A binder for this site had to cover a mostly helical surface where tryptophans, leucines and a tyrosine lay among arginines, a histidine and small polar groups. Greasy side chains gain from being shielded from water, while polar ones need a partner if they are buried, so the problem was to serve both on one surface. The target was an HTH araC/xylS-type domain-containing protein from Halomonas sulfidaeris, possibly a single domain of it, and the starting design was a 63-residue minibinder with two helices.

Target sequence: MIRRYAASLPSNADGWLAGLRDPAVGRALRLLHRDCARHWTVAELAREAGMSRTILSERFTALLGIPPMSYLTSWRMQRAASLLSAGTATLAQITDEIGYESEASFSRAFKRMTGLSPAHWRQSARHR

Starting binder sequence: DIEILYEMYNFLVFQKNQELRELLKSGRDDKGGRSEIRRLLKQMKSIKKEFKKEIKKLEKEQQ

Predicted structure:
């Protein structure tokens, strides 16, 4: 049995706003949201958020329910889905914007997370 | 701060919609499957309620 990996951010009423309100975790969240294309490591994110690596990992996970790098992956895929639905960006542009090295790796990660290829996702959005 | 709040809210809604889609696709209609769907819908309702409260607070503070 394989757990759904970085796929779900456990929302809980307890955690998601608390993450934003925490000074350091909130800063980490802002960094990830503002610059998701950057090749972040936990160490780099921790340094820029003003925490040790260990404290970031523990506090971020406690407040948001998944580790920081899993959060980043999920955020990248959500951004990609939005760009695909808007219909204005090419697959190459989306790949670059979310920090993936190739369209192939992006497409595979996107399908793994959403169940649909990027092309299929875009077609589905046209019927909304 | 309002901008990131919107981004996180949309992100959480996106994640919960994907979880719901997977639960419905699995076709599980036993007690375990129904319980998971119910929990997920409750979480989505809670997220929306908290988001609305927080937006109201921030708009008030900016005026």
């Amino acid at each position: 049995m394989i757990r759904r990996y970085a796929a779900s951010l456990p929302s809980n009423a307890d955690g998601w706003l608390a993450g934003l309100r925490d000074p350091a975790v909130g800063r980490a969240l802002r960094l990830l949201h503002r610059d998701c294309a950057r090749h972040w490591t936990v160490a780099e994110l921790a340094r820029e958020a003003g925490m040790s690596r260990t404290i970031l990992s523990e506090r971020f996970t406690a407040l948001l329910g998944i580790p920081p790098m899993s959060y980043l992956t999920s955020w990248r895929m959500q951004r990609a889905a939005s760009l695909l639905s808007a219909g204005t960006a090419t697959l190459a542009q989306i790949t670059d914007e979310i920090g993936y090295e190739s369209e192939a790796s992006f497409s595979r990660a996107f399908k793994r997370m959403t169940g649909l290829s990027p092309a299929h996702w875009r077609q589905s959005a046209r019927h909304r | 701060d309002i901008e990131i709040l919107y981004e996180m809210y949309n992100f959480l809604v996106f994640q919960k919609n994907q979880e719901l889609r997977e639960l419905l696709k699995s076709g599980r209609d036993d007690k375990g499957g129904r319980s998971e769907i119910r929990r997920l819908l409750k979480q989505m309702k809670s997220i929306k309620k908290e988001f609305k409260k927080e937006i109201k607070k921030l708009e008030k503070e900016q005026q």

All structures and binding effects described here were computed, and none was measured. Each trial mutated the baseline, meaning the best design so far, and was compared with it.

## Trial 1: F14->G and K16->L

With F14->G and K16->L in the binder's first helix, predicted binding was greatly reduced, and no reliable complex emerged. F14 had packed against target Q78, A81 and W121, whereas K16 only grazed target L9 and P10. Glycine removes the whole ring and tends to weaken helices, a plausible cause, although the two mutations were not separated here.

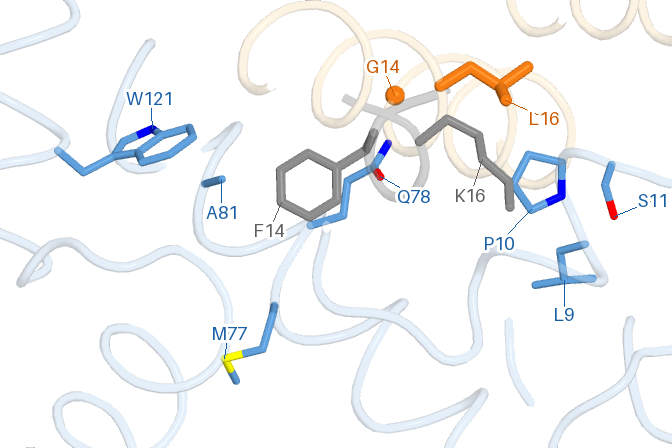
F14->G and K16->L near target L9, P10, Q78, A81 and W121, with old side chains gray, new ones orange and target residues blue. These views use one predicted model apiece and draw its polar contacts as dashes; the text counts only contacts that most of the models share.

## Trial 2: E7->M and F11->T

The pair E7->M and F11->T was disfavored by the calculation, which could not place the binder with confidence. E7 had hydrogen-bonded to target H33 and rested against W75, while F11 lay on target Y71, S74, W75 and Q78. Methionine is a poor hydrogen-bond partner and threonine offers little nonpolar surface, so either could have been responsible.

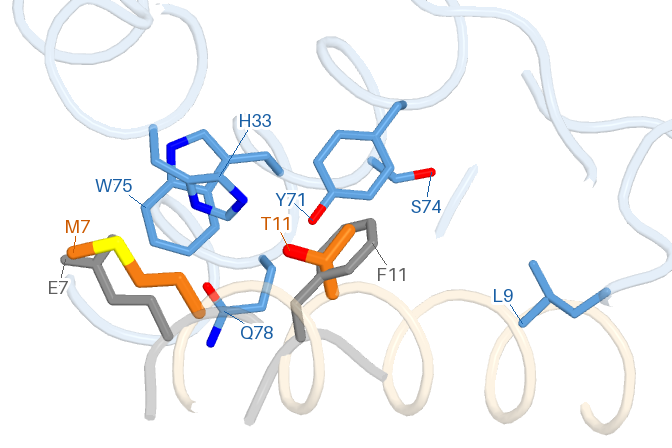
E7->M and F11->T with target H33, Y71, S74, W75 and Q78.

## Trial 3: E7->K

E7->K alone ranked far lower, leaving the binding mode uncertain. Lysine reversed the charge and removed the carboxylate that had bonded to target H33. With target R30 and R34 on the same stretch of helix, this patch probably suited an acidic partner better than a basic one.

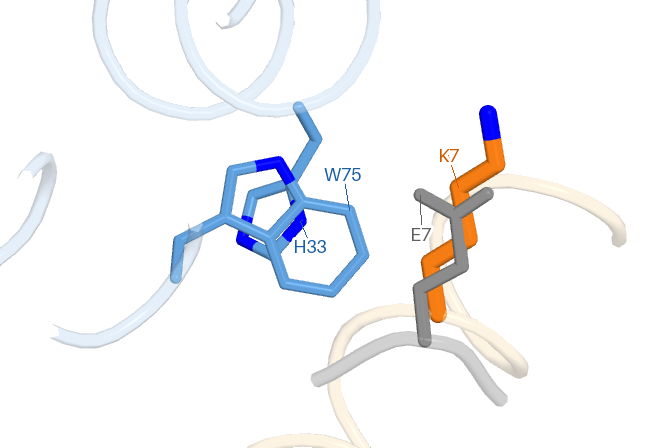
E7->K beside target H33 and W75.

## Trial 4: K16->L

On its own, K16->L made the modelled interaction weaker. Leucine packed against target L9, which lysine had only brushed. Binder Q43 also gained a hydrogen bond to the backbone of target P10, and binder I47 reached target N12. These added contacts did not explain the decline.

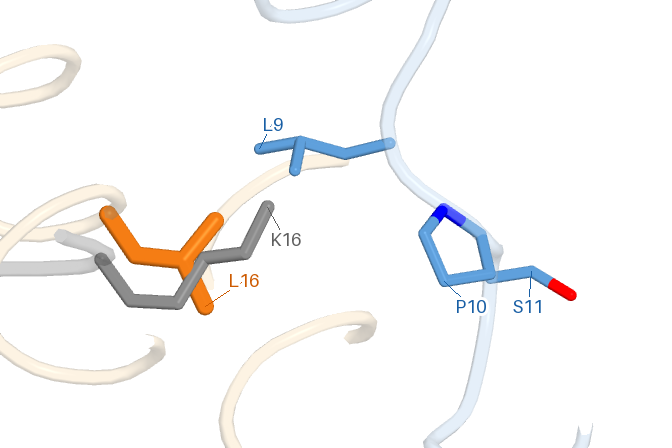
K16->L next to target L9, P10 and S11.

## Trial 5: I4->L and E50->V

I4->L together with E50->V improved predicted binding, and both were carried into the baseline. L4 met the same target residues as isoleucine had, L20, R30 and H33, and binder L5 gained contact with target L20. On the second helix, V50 stayed against target A13 but gave up the glutamate's hydrogen bond to target W16.

Leucine generally suits a helix better than isoleucine, and valine is a natural neighbor for an alanine methyl group. Either might have helped, but neither was tested alone.

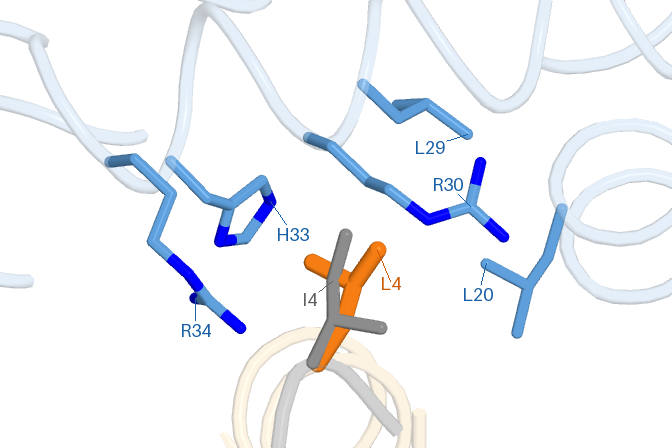
I4->L among target L20, L29, R30, H33 and R34.

## Trial 6: D1->W

The calculation strongly disfavored D1->W and gave no dependable arrangement of the two chains. D1, in the loop at the binder's N-terminus, had formed a salt bridge with target R30. Tryptophan replaced that charge with a bulky ring, and the result suggested that this arginine-bearing edge preferred a small acid.

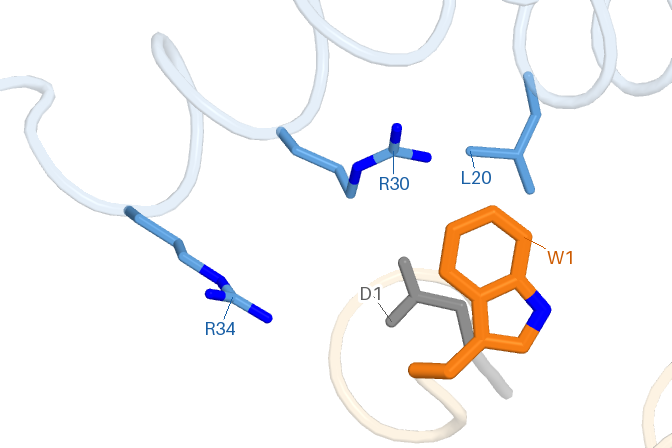
D1->W near target L20, R30 and R34.

## Trial 7: L58->F

Predicted binding was essentially unchanged by L58->F, and the mutation was not kept. Neither side chain at this second-helix position made lasting contact with the target. Binder L5 lost its contact with target L20, apparently at little cost.

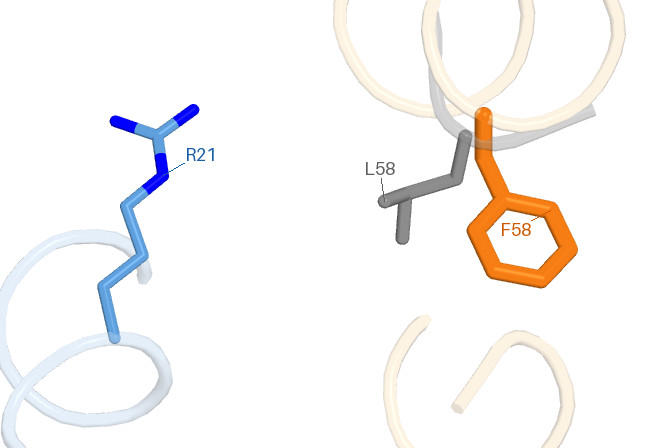
L58->F with target R21.

## Trial 8: R21->H and E36->W

The design carrying R21->H and E36->W ranked lower. Binder R21 had packed against target T114 and hydrogen-bonded to its backbone, but the shorter histidine hardly reached it. W36 found target L9, where glutamate had made no steady contact, and binder L5 lost target L20. The missing hydrogen bond was a possible cause, though a cost from the tryptophan could not be excluded.

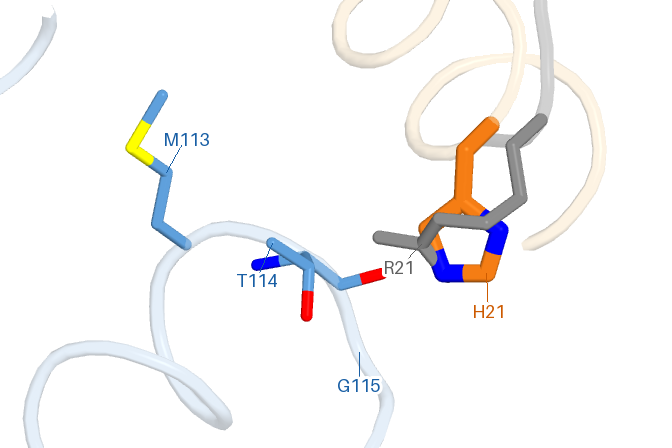
R21->H beside target M113, T114 and G115.

## Trial 9: F14->L and E54->N

After F14->L and E54->N, the modelled interaction became much weaker and the docking was unreliable. The first mutation removed the aromatic ring lying on target Q78, A81 and W121. The second removed a salt bridge to target R21 and shortened a side chain that had packed on target L17. Both designs lacking F14 had fared badly, but each carried a second mutation.

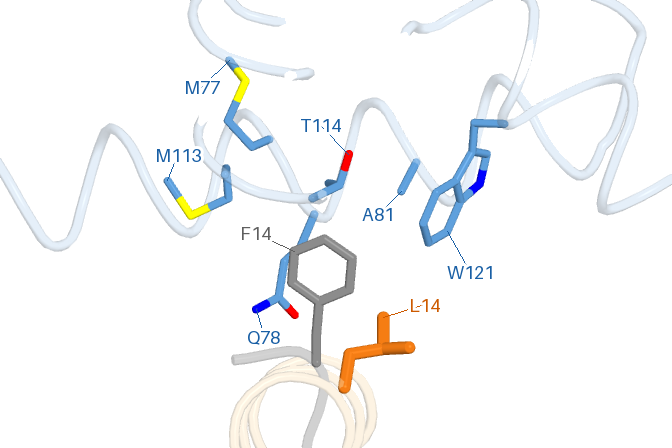
F14->L with target M77, Q78, A81, T114 and W121.

## Trial 10: F51->V and E54->L

Combining F51->V with E54->L sharply reduced predicted binding, and no trustworthy pose was found. F51 had covered target A13 and L17, a span that valine would struggle to fill. Leucine at binder position 54 could in principle still pack on target L17, but could not pair with target R21. Lost packing, lost charge or both may have weakened the second helix's hold.

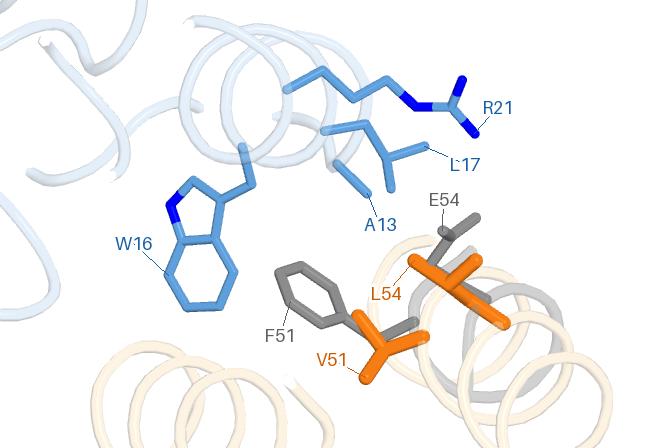
F51->V and E54->L facing target A13, W16, L17 and R21.

## Trial 11: E3->D and L40->W

E3->D with L40->W ranked about level with the baseline, which was retained. E3 had only skimmed target R34, and the shorter aspartate made no persistent contact. Binder position 40 stayed clear of the target as either leucine or tryptophan, consistent with the lack of effect.

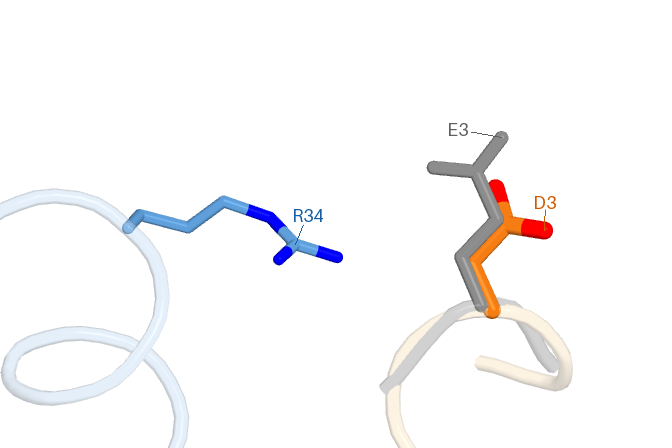
E3->D near target R34.

## Trial 12: Q18->N and E36->R

Q18->N and E36->R were favored by the calculation, and both joined the baseline. Q18 had by then only fleeting contact with target M113, T114 and W121, whereas the shorter N18 settled against T114. Binder F14 also gained target T114, and binder R21 gained target L116.

The smaller amide may have let this part of the first helix sit more snugly. Position 36 made no steady target contact before or after, but its charge reversal could have acted indirectly, so the credit belonged to the pair.

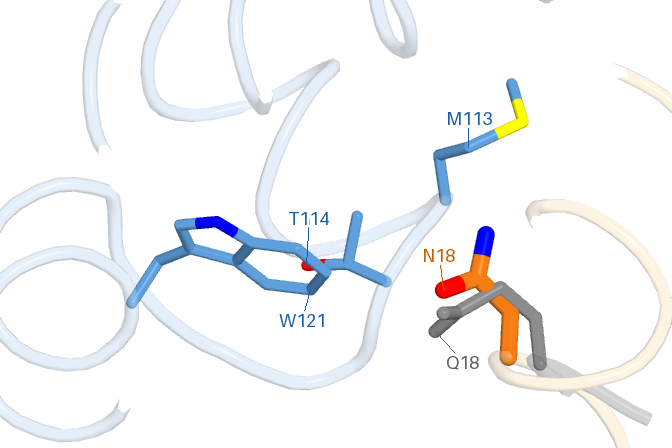
Q18->N with target M113, T114 and W121.

## Trial 13: F11->L

With F11->L, the modelled interaction got stronger, and this design became the baseline. Leucine kept the phenylalanine's partners, target W16, Y71, S74, W75 and Q78, while binder Q15 gained a hydrogen bond to target S74. An aromatic patch therefore did not require an aromatic partner. Leucine probably supplied enough nonpolar surface while leaving room for the nearby glutamine to bond.

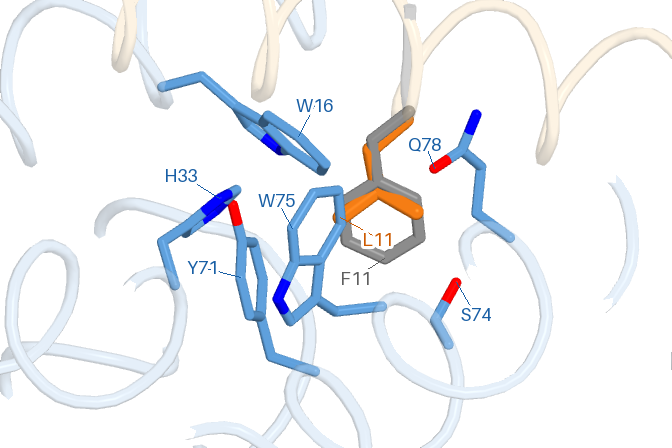
F11->L among target W16, Y71, S74, W75 and Q78.

## Trial 14: L5->N and K25->M

Introducing L5->N and K25->M left the design ranked far lower, without a well-defined complex. L5 had lightly touched target L17 and L20, and K25 had just reached target G115. Such marginal contacts did not account for the drop. Asparagine is a poor helix former and an awkward neighbor for leucines, but its role remained a guess.

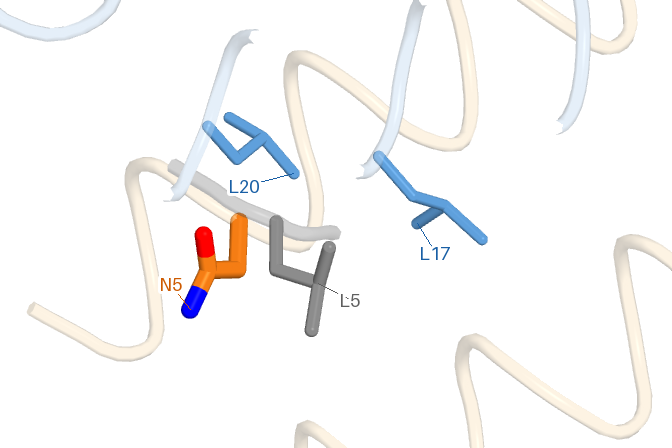
L5->N near target L17 and L20.

## Trial 15: E3->A and L4->H

E3->A plus L4->H was heavily disfavored, and the calculation settled on no convincing placement. E3 had been peripheral, grazing target R34, while L4 had nestled against target L20, R30 and H33. A polar ring in place of that leucine seemed the likelier problem, although alanine also removed an acid from beside the target's arginines.

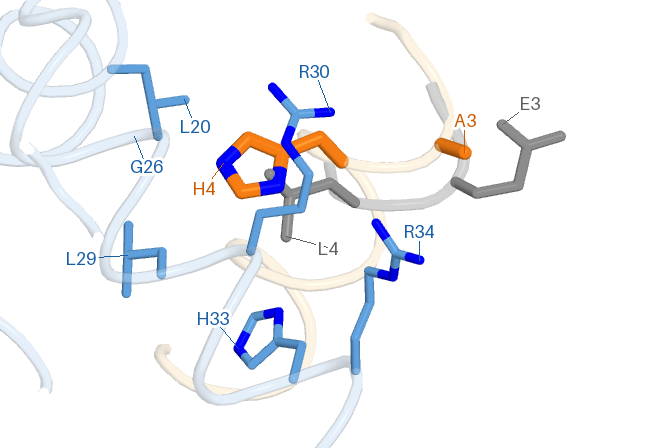
E3->A and L4->H with target L20, R30, H33 and R34.

## Trial 16: K16->R and N18->F

Predicted binding fell steeply with K16->R and N18->F. R16 lost the lysine's faint contact with target N12, and F18 packed on target M113 instead of T114. The binder shifted: its F14, R21 and Q43 found new contacts, but its M8 left target L29 and its L12 left target N12 and A13. The large ring may have displaced the helix, though the arginine's share was unknown.

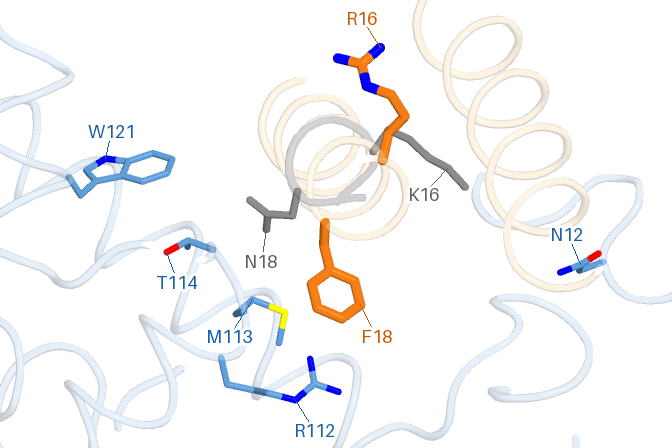
K16->R and N18->F with target N12, M113, T114 and W121.

## Trial 17: L11->Y and R21->K

The modelled interaction was much weaker with L11->Y and R21->K. Tyrosine kept target Y71, S74 and W75 but lost W16 and Q78. Lysine lost the hydrogen bond to the backbone of target T114 and the packing on target W121, and only brushed L116.

Binder L4, L5 and V50 gained contacts, while binder L12 lost target N12 and A13 and binder Q15 lost target W16. Tyrosine may have fitted poorly, and lysine lacks arginine's flat, hydrogen-bonding guanidinium group, so both were suspects.

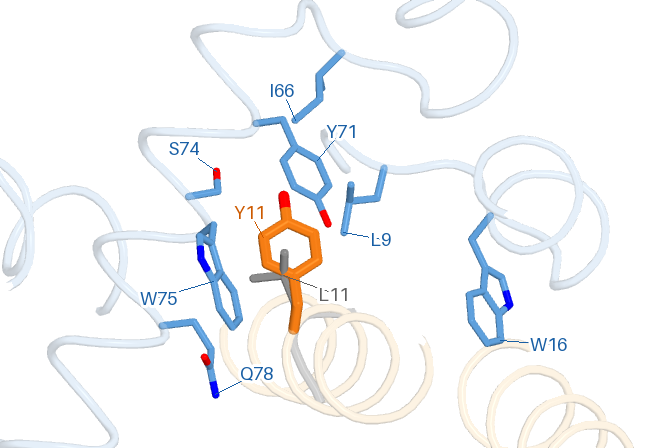
L11->Y among target W16, Y71, S74, W75 and Q78.

## Trial 18: K16->L

K16->L, now applied to the updated baseline, reduced predicted binding. Lysine had grazed target N12, and leucine made no stable contact. The binder moved, bringing its L5 onto target L20 and its Q43 and I47 onto target W16, while its L11 lost target W16 and its L12 lost target N12 and A13. Position 16 thus seemed to matter despite little direct contact, perhaps by influencing how the helices sat.

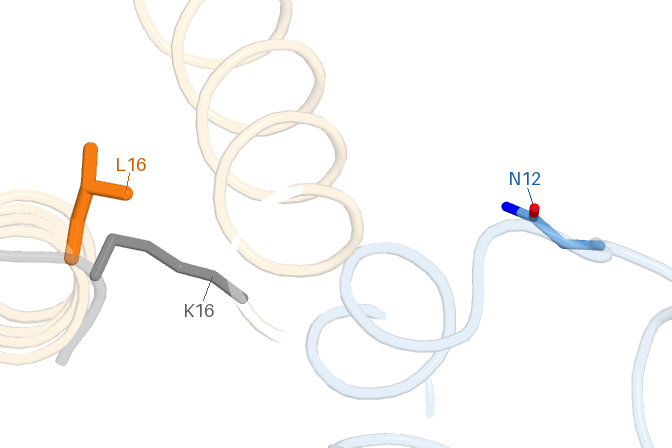
K16->L beside target N12.

## Trial 19: M8->F and L11->T

M8->F with L11->T ranked far below the baseline. F8 kept methionine's contacts with target W16, L20 and L29 and also reached L64 and Y71, while T11 lost target W16 and Q78. Binder L5, F14 and R21 gained contacts, but L12 again came away from target N12 and A13, and Q15 from target W16. A rigid ring may have crowded a space that suited flexible methionine, or threonine may have underfilled its own.

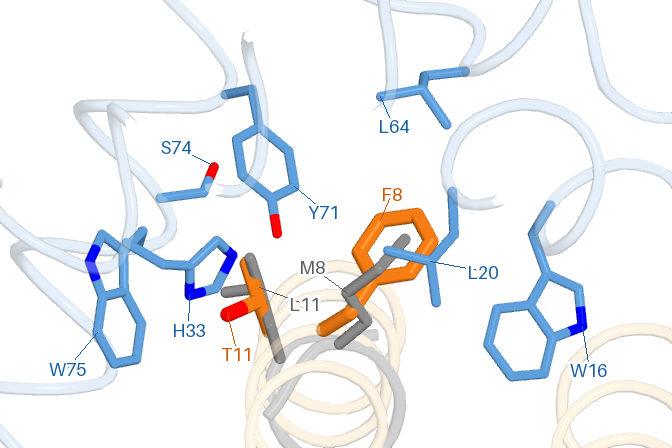
M8->F and L11->T with target W16, L20, L64, Y71, S74 and W75.

## The best design and the target's preferences

The best design came from trial 13 and carried I4->L, F11->L, Q18->N, E36->R and E50->V. It ranked far higher than the starting design, and its interface was predicted with confidence.

Final binder sequence: DIELLYEMYNLLVFQKNNELRELLKSGRDDKGGRSRIRRLLKQMKSIKKVFKKEIKKLEKEQQ

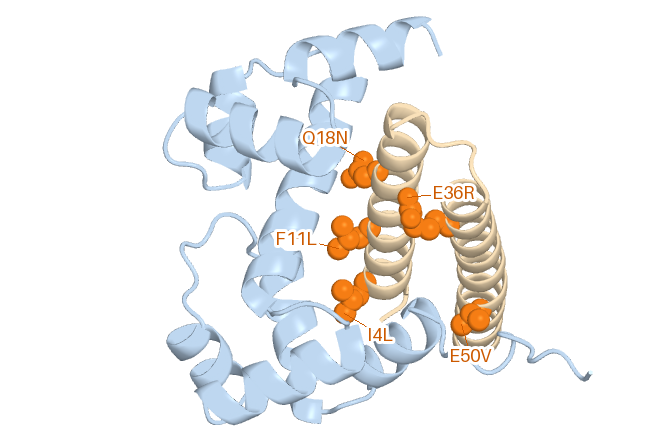
The whole final complex, with the target pale blue, the binder pale orange and side chains that differ from the start as orange spheres.

The predictions favored a nonpolar stripe along the binder's first helix. L4 lay against target L20, R30 and H33, M8 against target W16, L20 and L29, and L12 against target N12, A13 and W16. Position 11 had the most direct evidence, with leucine preferred over phenylalanine beside target Y71 and W75. Further along, the aromatic F14 covered target M77, Q78, A81, T114 and W121. On the second helix, nonpolar I47, V50 and F51 gathered over target A13, with F51 extending to L17.

Around this core, the favored design had acids facing the target's arginines. Binder D1 and E7 paired with target R34, E7 also bonded to target H33, and binder E54 paired with target R21. Binder Q15 bonded to target S74, the compact N18 rested on target T114, and binder R21 reached that residue's backbone.

Single mutations argued against tryptophan at binder position 1, lysine at 7 and leucine at 16. Paired mutations, less conclusively, argued against histidine at 4, asparagine at 5, phenylalanine at 8 or 18, threonine or tyrosine at 11, shrinking F14 or F51, and replacing the binder's R21 or E54. Extra bulk away from the interface, at 40 or 58, brought no predicted gain. Overall, the calculations favored moderately sized hydrophobic side chains and matched polar groups over simply adding contacts.